Side-chain recognition between a nanobody and a DUF4065 protein

The starting design was a nanobody that set all three CDR loops against a mostly helical face of its target, the DUF4065 domain-containing protein of Ferruginivarius sediminum. All structures and outcomes here were computed, and no affinity was measured.

Target: MTNVSSREGVVPTAKAIANFFIEKARDDGIVVDQLKLQKLIFYAHAWHLAYELGPLFPDDIEAWPHGPVIRDVYVEFADNGRLPISRLASDFDGTKPSTGNAPGRTQQLLNAVWSRYKGYTGIQLSNATHGEGEPWSQIQRAYGSLERKPRIPNELIERTFRRKLESAS

Starting nanobody: QVQLVESGGGLVRTGGSLRLSCAASGSNISSNVRKWYRQAPGLQREWIATIFPDGGKTYASSVEGRFTGSRENEETVYLYLNNLEPEDTAVYYCEVLIFSEFGKYWGQGTQVTVSS

In silico complex, binder last:
Amino acid sequence: MTNVSSREGVVPTAKAIANFFIEKARDDGIVVDQLKLQKLIFYAHAWHLAYELGPLFPDDIEAWPHGPVIRDVYVEFADNGRLPISRLASDFDGTKPSTGNAPGRTQQLLNAVWSRYKGYTGIQLSNATHGEGEPWSQIQRAYGSLERKPRIPNELIERTFRRKLESAS
Amino acid sequence: QVQLVESGGGLVRTGGSLRLSCAASGSNISSNVRKWYRQAPGLQREWIATIFPDGGKTYASSVEGRFTGSRENEETVYLYLNNLEPEDTAVYYCEVLIFSEFGKYWGQGTQVTVSS
């Protein structure tokens, strides 16, 4: 259900972030399927945390066999299967959530994430999330099984991606 | 390659003020987060302020109300230190986190000394 209160009182949802990437893909002529979309949303959230901008969205991120997943976005496009996504996600009332009212720093980060990752396939991005020490890999090790699709905590994501910033310098 | 240079430190009496500068140079200085830290002798480095690429700012409680950050452009930010106390004596460091490179860089620091 979409909250119709002031946008200043509502944080962007994962669906809003999905729509940012769907629109960028459309504008750039780049194919995005569900797998790639999920990973783009994950990396956007992870870097937003690492750059100390806070959580990008309030939605939980779950550890699934093919990497991190945001369930609400998965459900939105489940009937698409593995086909390219060409439509925007909708809220319950039919509106298309957007990132237009997000802080400037958030919009700047989303653009940088798209630029960095747009050339990778969903499979390449999924494989990257399975790397040793990655947040998904740590959850997989801790739980031993992903049958329950355990949540990946923001604190784990933030610590891991902050370390990547230190290694890059 | 990115280089950061802090400047504006010095010796000041209790109650005095200083303006620190942090200038980034190099290729591809785009949207970035600037952070100020300080390290007093024998203590761990302490975060004190963050200046976001859109001009937003956050401060450690220890300096809020006395220190003010500002951004001139992508390359240069300032930290205004007001009502300085001897406990503010430290080397002040600037850090830049650059979105386009997914990396971070540190400066060499500038000494601030506050006398009674």
């Amino acid at each position: 259900m979409t909250n119709v209160s002031s946008r200043e009182g509502v944080v962007p949802t994962a669906k809003a972030i999905a729509n940012f990437f769907i629109e960028k893909a459309r504008d750039d002529g780049i194919v995005v399927d569900q797998l790639k979309l999920q990973k783009l949303i994950f990396y956007a959230h992870a870097w937003h945390l690492a750059y100390e901008l806070g959580p990008l969205f309030p939605d939980d991120i779950e550890a699934w066999p093919h990497g991190p997943v945001i369930r609400d976005v998965y459900v939105e496009f489940a009937d698409n299967g593995r086909l390219p996504i060409s439509r925007l996600a909708s809220d319950f009332d039919g509106t298309k959530p957007s990132t237009g009212n997000a802080p400037g720093r958030t919009q700047q980060l989303l653009n940088a994430v798209w630029s960095r990752y747009k050339g990778y396939t969903g499979i390449q991005l999924s494989n990257a999330t399975h790397g040793e020490g990655e947040p998904w890999s740590q959850i997989q090790r801790a739980y031993g099984s992903l049958e329950r699709k355990p949540r990946i905590p923001n604190e784990l994501i933030e610590r891991t991606f902050r370390r990547k910033l230190e290694s890059a310098s | 390659q990115v280089q950061l240079v802090e400047s504006g430190g010095g010796l000041v009496r209790t109650g005095g003020s200083l303006r620190l500068s942090c200038a980034a140079s190099g290729s591809n200085i785009s949207s970035n987060v600037r952070k100020w830290y300080r390290q007093a002798p024998g203590l761990q480095r302490e975060w004190i302020a963050t200046i976001f690429p859109d001009g937003g700012k956050t401060y450690a409680s220890s300096v809020e109300g006395r220190f003010t950050g500002s951004r001139e452009n992508e390359e240069t930010v300032y930290l205004y230190l007001n009502n300085l106390e001897p406990e503010d004596t430290a080397v002040y460091y600037c850090e830049v986190l650059i979105f386009s490179e997914f990396g971070k860089y540190w400066g060499q620091g500038t000494q601030v000394t506050v006398s009674s």

With each chain numbered sequentially, Ser31 and Lys35 of CDR1 met the target's Gln108 and Glu52, respectively. CDR2 gathered around the target's Arg105, while CDR3 lay over its Tyr51 and neighbouring helices.

The first round tested I98R+F102Y in CDR3. Ile98 had hydrogen-bonded through its backbone to the target's Tyr51, and Phe102 had rested against target residues Trp47, Tyr51, Val113 and Arg116. The predicted binding call was a large loss. No reliable pose emerged, and the effects of the two mutations could not be separated.

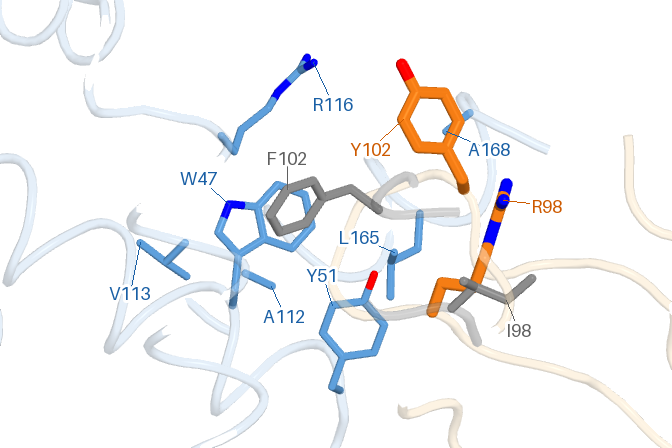
I98R+F102Y overlaid on the earlier pose near target Trp47 and Tyr51, with old side chains gray, new ones orange and target residues blue. Dashes in these pictures mark polar contacts in a single prediction; the text counts only contacts that most of the models share.

Round two brought F52S+P53E to CDR2, where Phe52 had contacted the target's Leu53 and Arg105, and Pro53 its Arg105 and Gln108. The pair registered as a steep predicted regression from the running best. The model could not place the binder with confidence, perhaps because both nonpolar rings were gone.

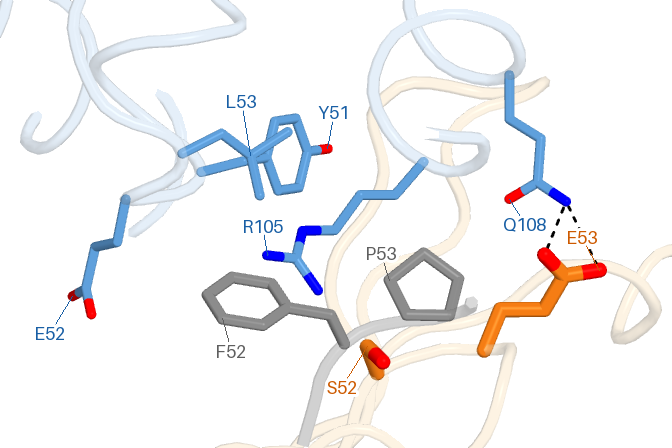
F52S+P53E beside target Leu53, Arg105 and Gln108.

In round three, V33E+G56R replaced CDR1's Val33, which had grazed the target's Tyr51, and CDR2's Gly56, which had grazed its Arg105. These mutations yielded a much looser predicted binder, with no dependable pose. Each put a charge near a like one, the target's Glu52 or Arg105, so repulsion may have contributed.

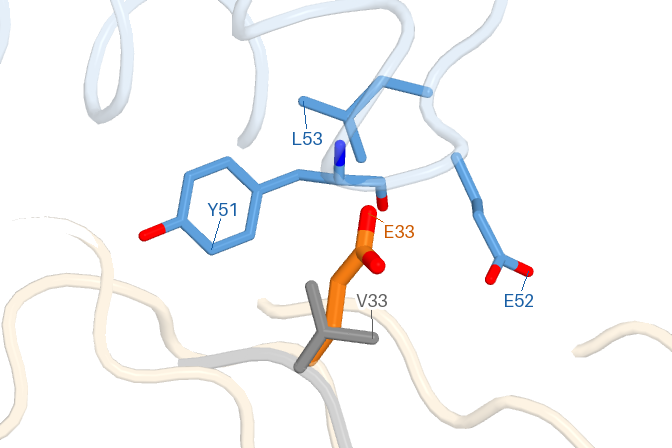
V33E overlaid on the earlier pose near target Tyr51, Glu52 and Leu53.

Round four examined L97W, at a CDR3 leucine that had leaned on the target's Tyr51. The resulting binder was predicted to be tighter and became the running best. Trp97 kept that contact and also reached the target's Glu52, Arg162 and Leu165, suggesting that the broad indole covered surface leucine could not. Phe102 traded target Tyr51 for Ala112, and the gain came even though the binder's Lys104 lost its contact with target Leu165 and its salt bridge to Glu166.

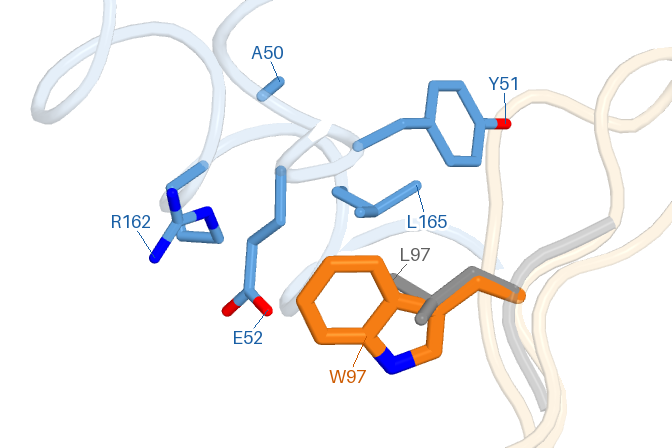
L97W among target Tyr51, Glu52, Arg162 and Leu165.

D54F+F102Y followed in round five. CDR2's Asp54 had held the target's Arg105 by a salt bridge and a hydrogen bond to its backbone, while Phe102 had touched target Trp47, Ala112, Val113 and Arg116. The pair hurt predicted binding badly. The pose shifted, with Phe54 lying across target Tyr51, Leu53, Arg105, Gln108 and Leu109, and Tyr102 hydrogen-bonding to target Tyr117. The binder's Ser31 and Lys35 lost their partners, and the new packing apparently could not repay the broken polar links.

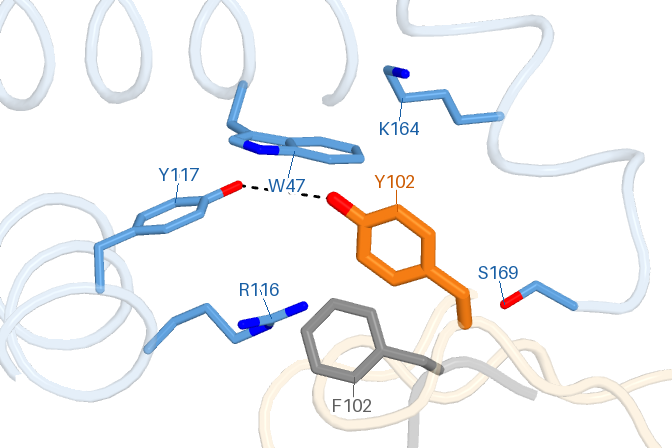
F102Y near target Trp47, Arg116 and Tyr117, with the old binder overlaid on the new pose.

Round six tried F52L+P53Y, replacing the two rings that flanked the target's Arg105. The computed call was a heavy loss. No convincing pose was found, which hinted that this part of CDR2 needed a particular shape as well as nonpolar surface.

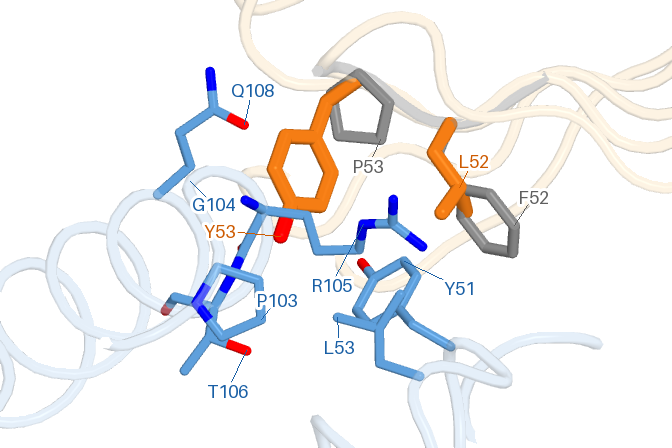
F52L+P53Y overlaid on the earlier pose near target Leu53, Arg105 and Gln108.

Round seven made K104F, at a CDR3 lysine then resting against the target's Glu166. This was a sharp predicted step back from the running best, and the binder's placement became uncertain. An uncharged ring probably suited the acidic neighbour poorly.

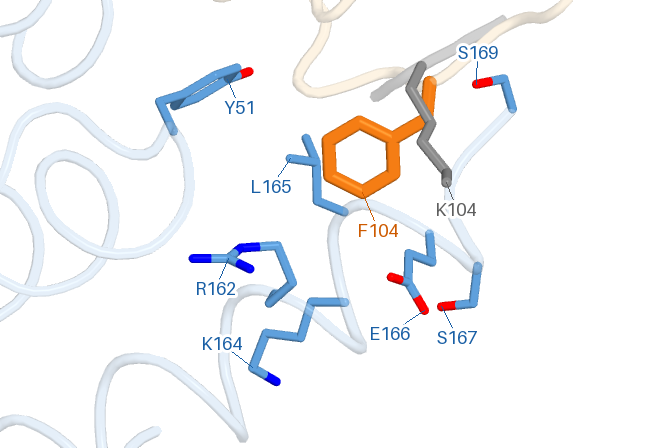
K104F overlaid on the earlier pose near target Leu165 and Glu166.

In round eight, G56A+G103A replaced two binder glycines. Gly56 had brushed the target's Arg105, and Gly103 in CDR3 its Tyr51, Leu165 and Ala168. The pair gave a tighter predicted binder and was carried forward. Ala103 settled against target Ala168, while Ala56 only skimmed target Glu8 and Arg105. The binder's Lys104 regained its salt bridge, and Phe102 gained a backbone hydrogen bond to target Tyr51. The methyl groups may have filled space or steadied the loops, though neither was tested alone.

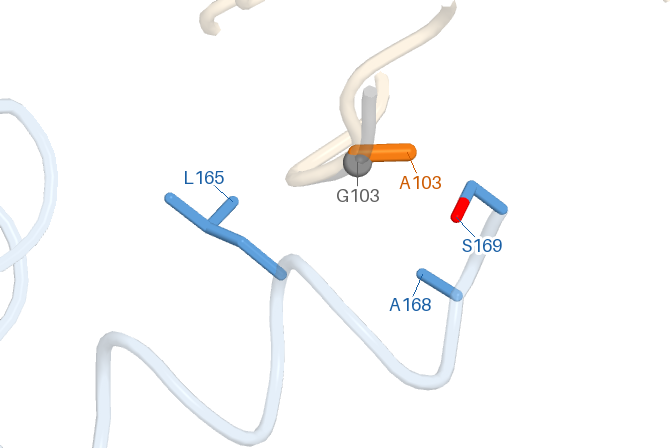
G103A beside target Leu165, Ala168 and Ser169.

Round nine turned to S31F, at the serine that had touched and hydrogen-bonded to the target's Gln108. The variant was modelled as far looser than the running best. Phe31 still touched Gln108, without the hydrogen bond, but the binder's Pro53 lost that residue, and Asp54 and Phe102 each lost a hydrogen bond. The bulky ring probably nudged the loops out of position.

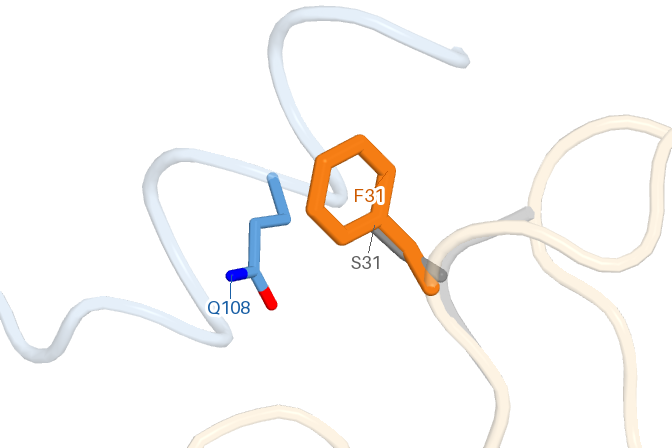
S31F beside target Gln108.

Round ten combined S31A+V33I, changing the same serine and the valine at the edge of target Tyr51. The pair helped predicted binding and became the running best. Ala31 stayed against target Gln108, Ile33 made fuller contact with Tyr51, and the binder's Lys104 added a backbone hydrogen bond to target Ser169. Serine's hydrogen bond was thus dispensable here, suggesting that size had been the trouble with Phe31.

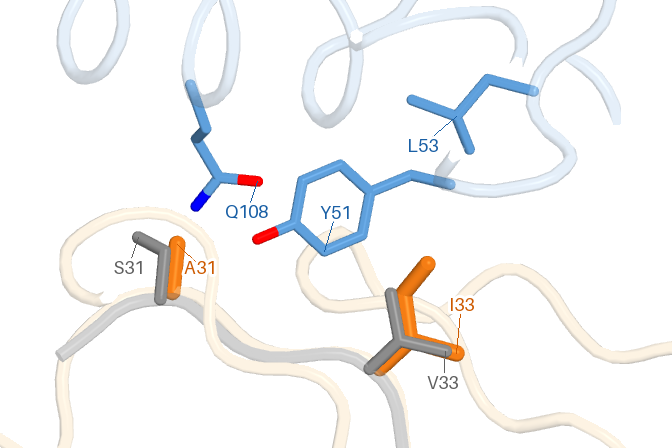
S31A+V33I beside target Tyr51, Leu53 and Gln108.

Round eleven introduced F52R+F102Y, removing the phenylalanines that lay against the target's Leu53 and Arg105 and against its Trp47 patch. The predicted result was a large loss, without a trustworthy pose. Arg52 may have been repelled by target Arg105, but its share of the loss was unknown.

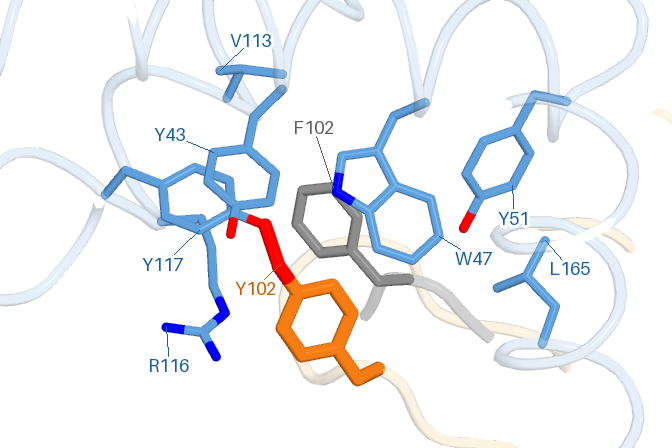
F102Y near target Trp47, Val113 and Arg116.

K104Q, in round twelve, replaced the lysine now salt-bridged to the target's Glu166 and backbone-bonded to its Ser169. It counted as a predicted regression. Gln104 still touched Glu166 and hydrogen-bonded to the backbones of target Glu166 and Ala168. Together with K104F, this suggested that a polar side chain could partly substitute, but a positive charge fitted better.

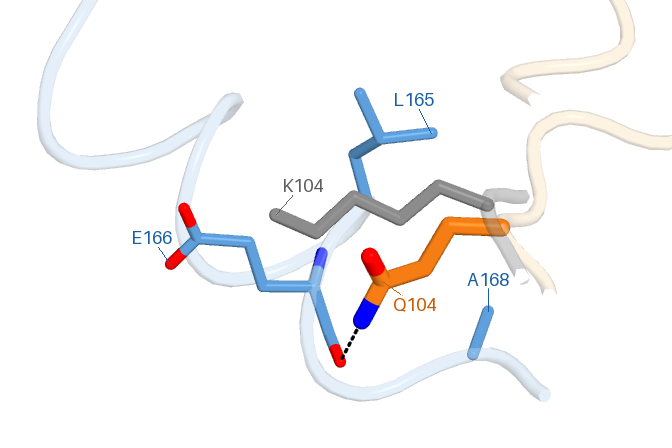
K104Q beside target Leu165, Glu166 and Ala168.

Round thirteen applied I33Y+A56Q, where Ile33 had pressed on the target's Tyr51 and Ala56 had skimmed its Arg105. The pair produced a much weaker predicted binder. Tyr33 touched target Tyr51 and Leu53 and hydrogen-bonded to the former's backbone, while Gln56 remained peripheral. However, the binder's Phe52 lost target Leu53, and Pro53 lost both its partners. The larger side chains may have crowded CDR2 away.

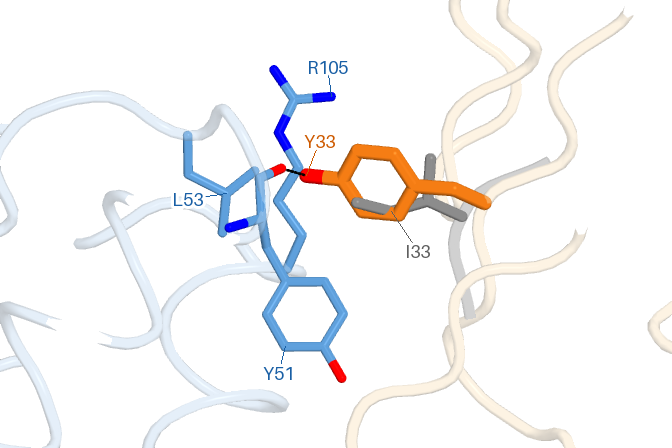
I33Y near target Tyr51, Leu53 and Arg105.

Round fourteen evaluated F102Y alone. Phe102 had nestled against target Trp47, Ala112, Val113 and Arg116, its backbone bonded to Tyr51. The variant was computed to bind more loosely than the running best. Tyr102 kept Trp47 and Arg116 but lost the Tyr51 bond, and replaced packing on Ala112 and Val113 with hydrogen bonds to their backbones. The hydroxyl probably fitted poorly in this largely nonpolar patch, and may have contributed to the earlier paired losses.

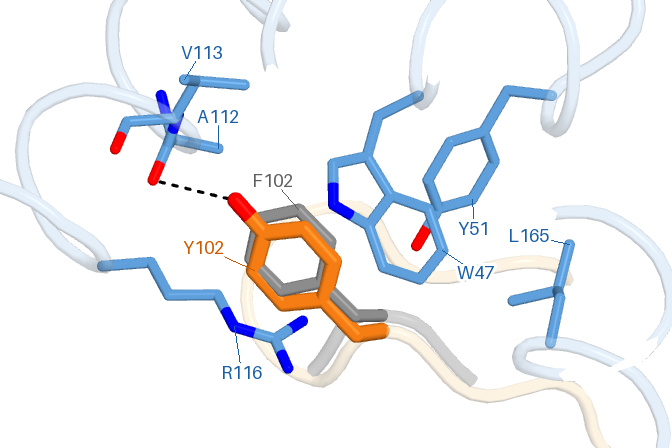
F102Y among target Trp47, Ala112, Val113 and Arg116.

Round fifteen tested Y59D+F99S. CDR2's Tyr59 had made no lasting target contact, whereas CDR3's Phe99 had lain against target Tyr51, Gln108 and Leu109. The pair severely hurt predicted binding and left no well-defined pose. Removal of the Phe99 ring was the likelier cause, although Tyr59 may have supported the nanobody's fold.

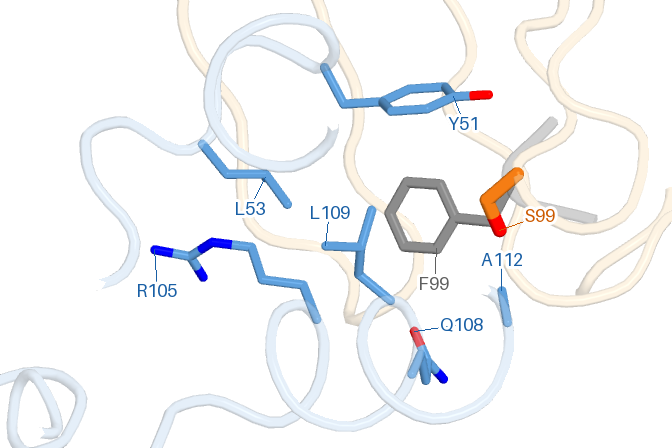
F99S near target Tyr51, Gln108 and Leu109.

The best design overall came from round ten and carried S31A+V33I+G56A+L97W+G103A. It had a confidently modelled interface and was predicted to bind far better than the start.

Final nanobody: QVQLVESGGGLVRTGGSLRLSCAASGSNISANIRKWYRQAPGLQREWIATIFPDGAKTYASSVEGRFTGSRENEETVYLYLNNLEPEDTAVYYCEVWIFSEFAKYWGQGTQVTVSS

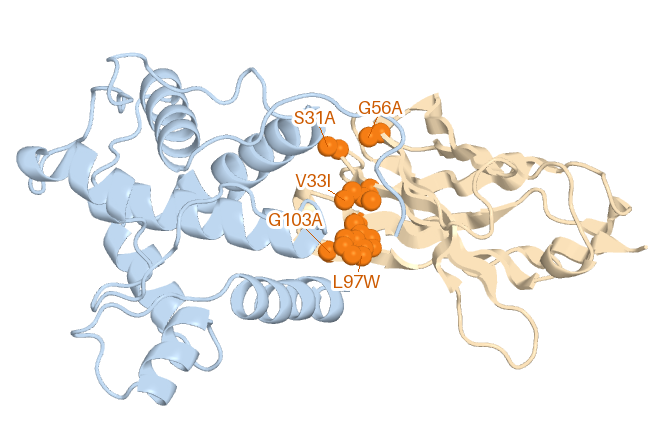
The final complex, with the target pale blue, the binder pale orange and side chains that differ from the start as orange spheres.

The predictions favored nonpolar cover around the target's Tyr51, supplied by the binder's Ile33, Trp97 and Phe99, with Phe102 against target Trp47. Around target Arg105 they favored keeping Phe52, Pro53 and the acidic Asp54, although these were only ever changed in pairs. Lysine was preferred at binder position 104, opposite target Glu166, and the unmutated Lys35 paired with target Glu52. Small side chains suited binder positions 31, 56 and 103. The predictions disfavored aromatic bulk at 31, a hydroxyl on the ring at 102 and a neutral residue at 104, and less certainly, large or charged residues at 33 and 56.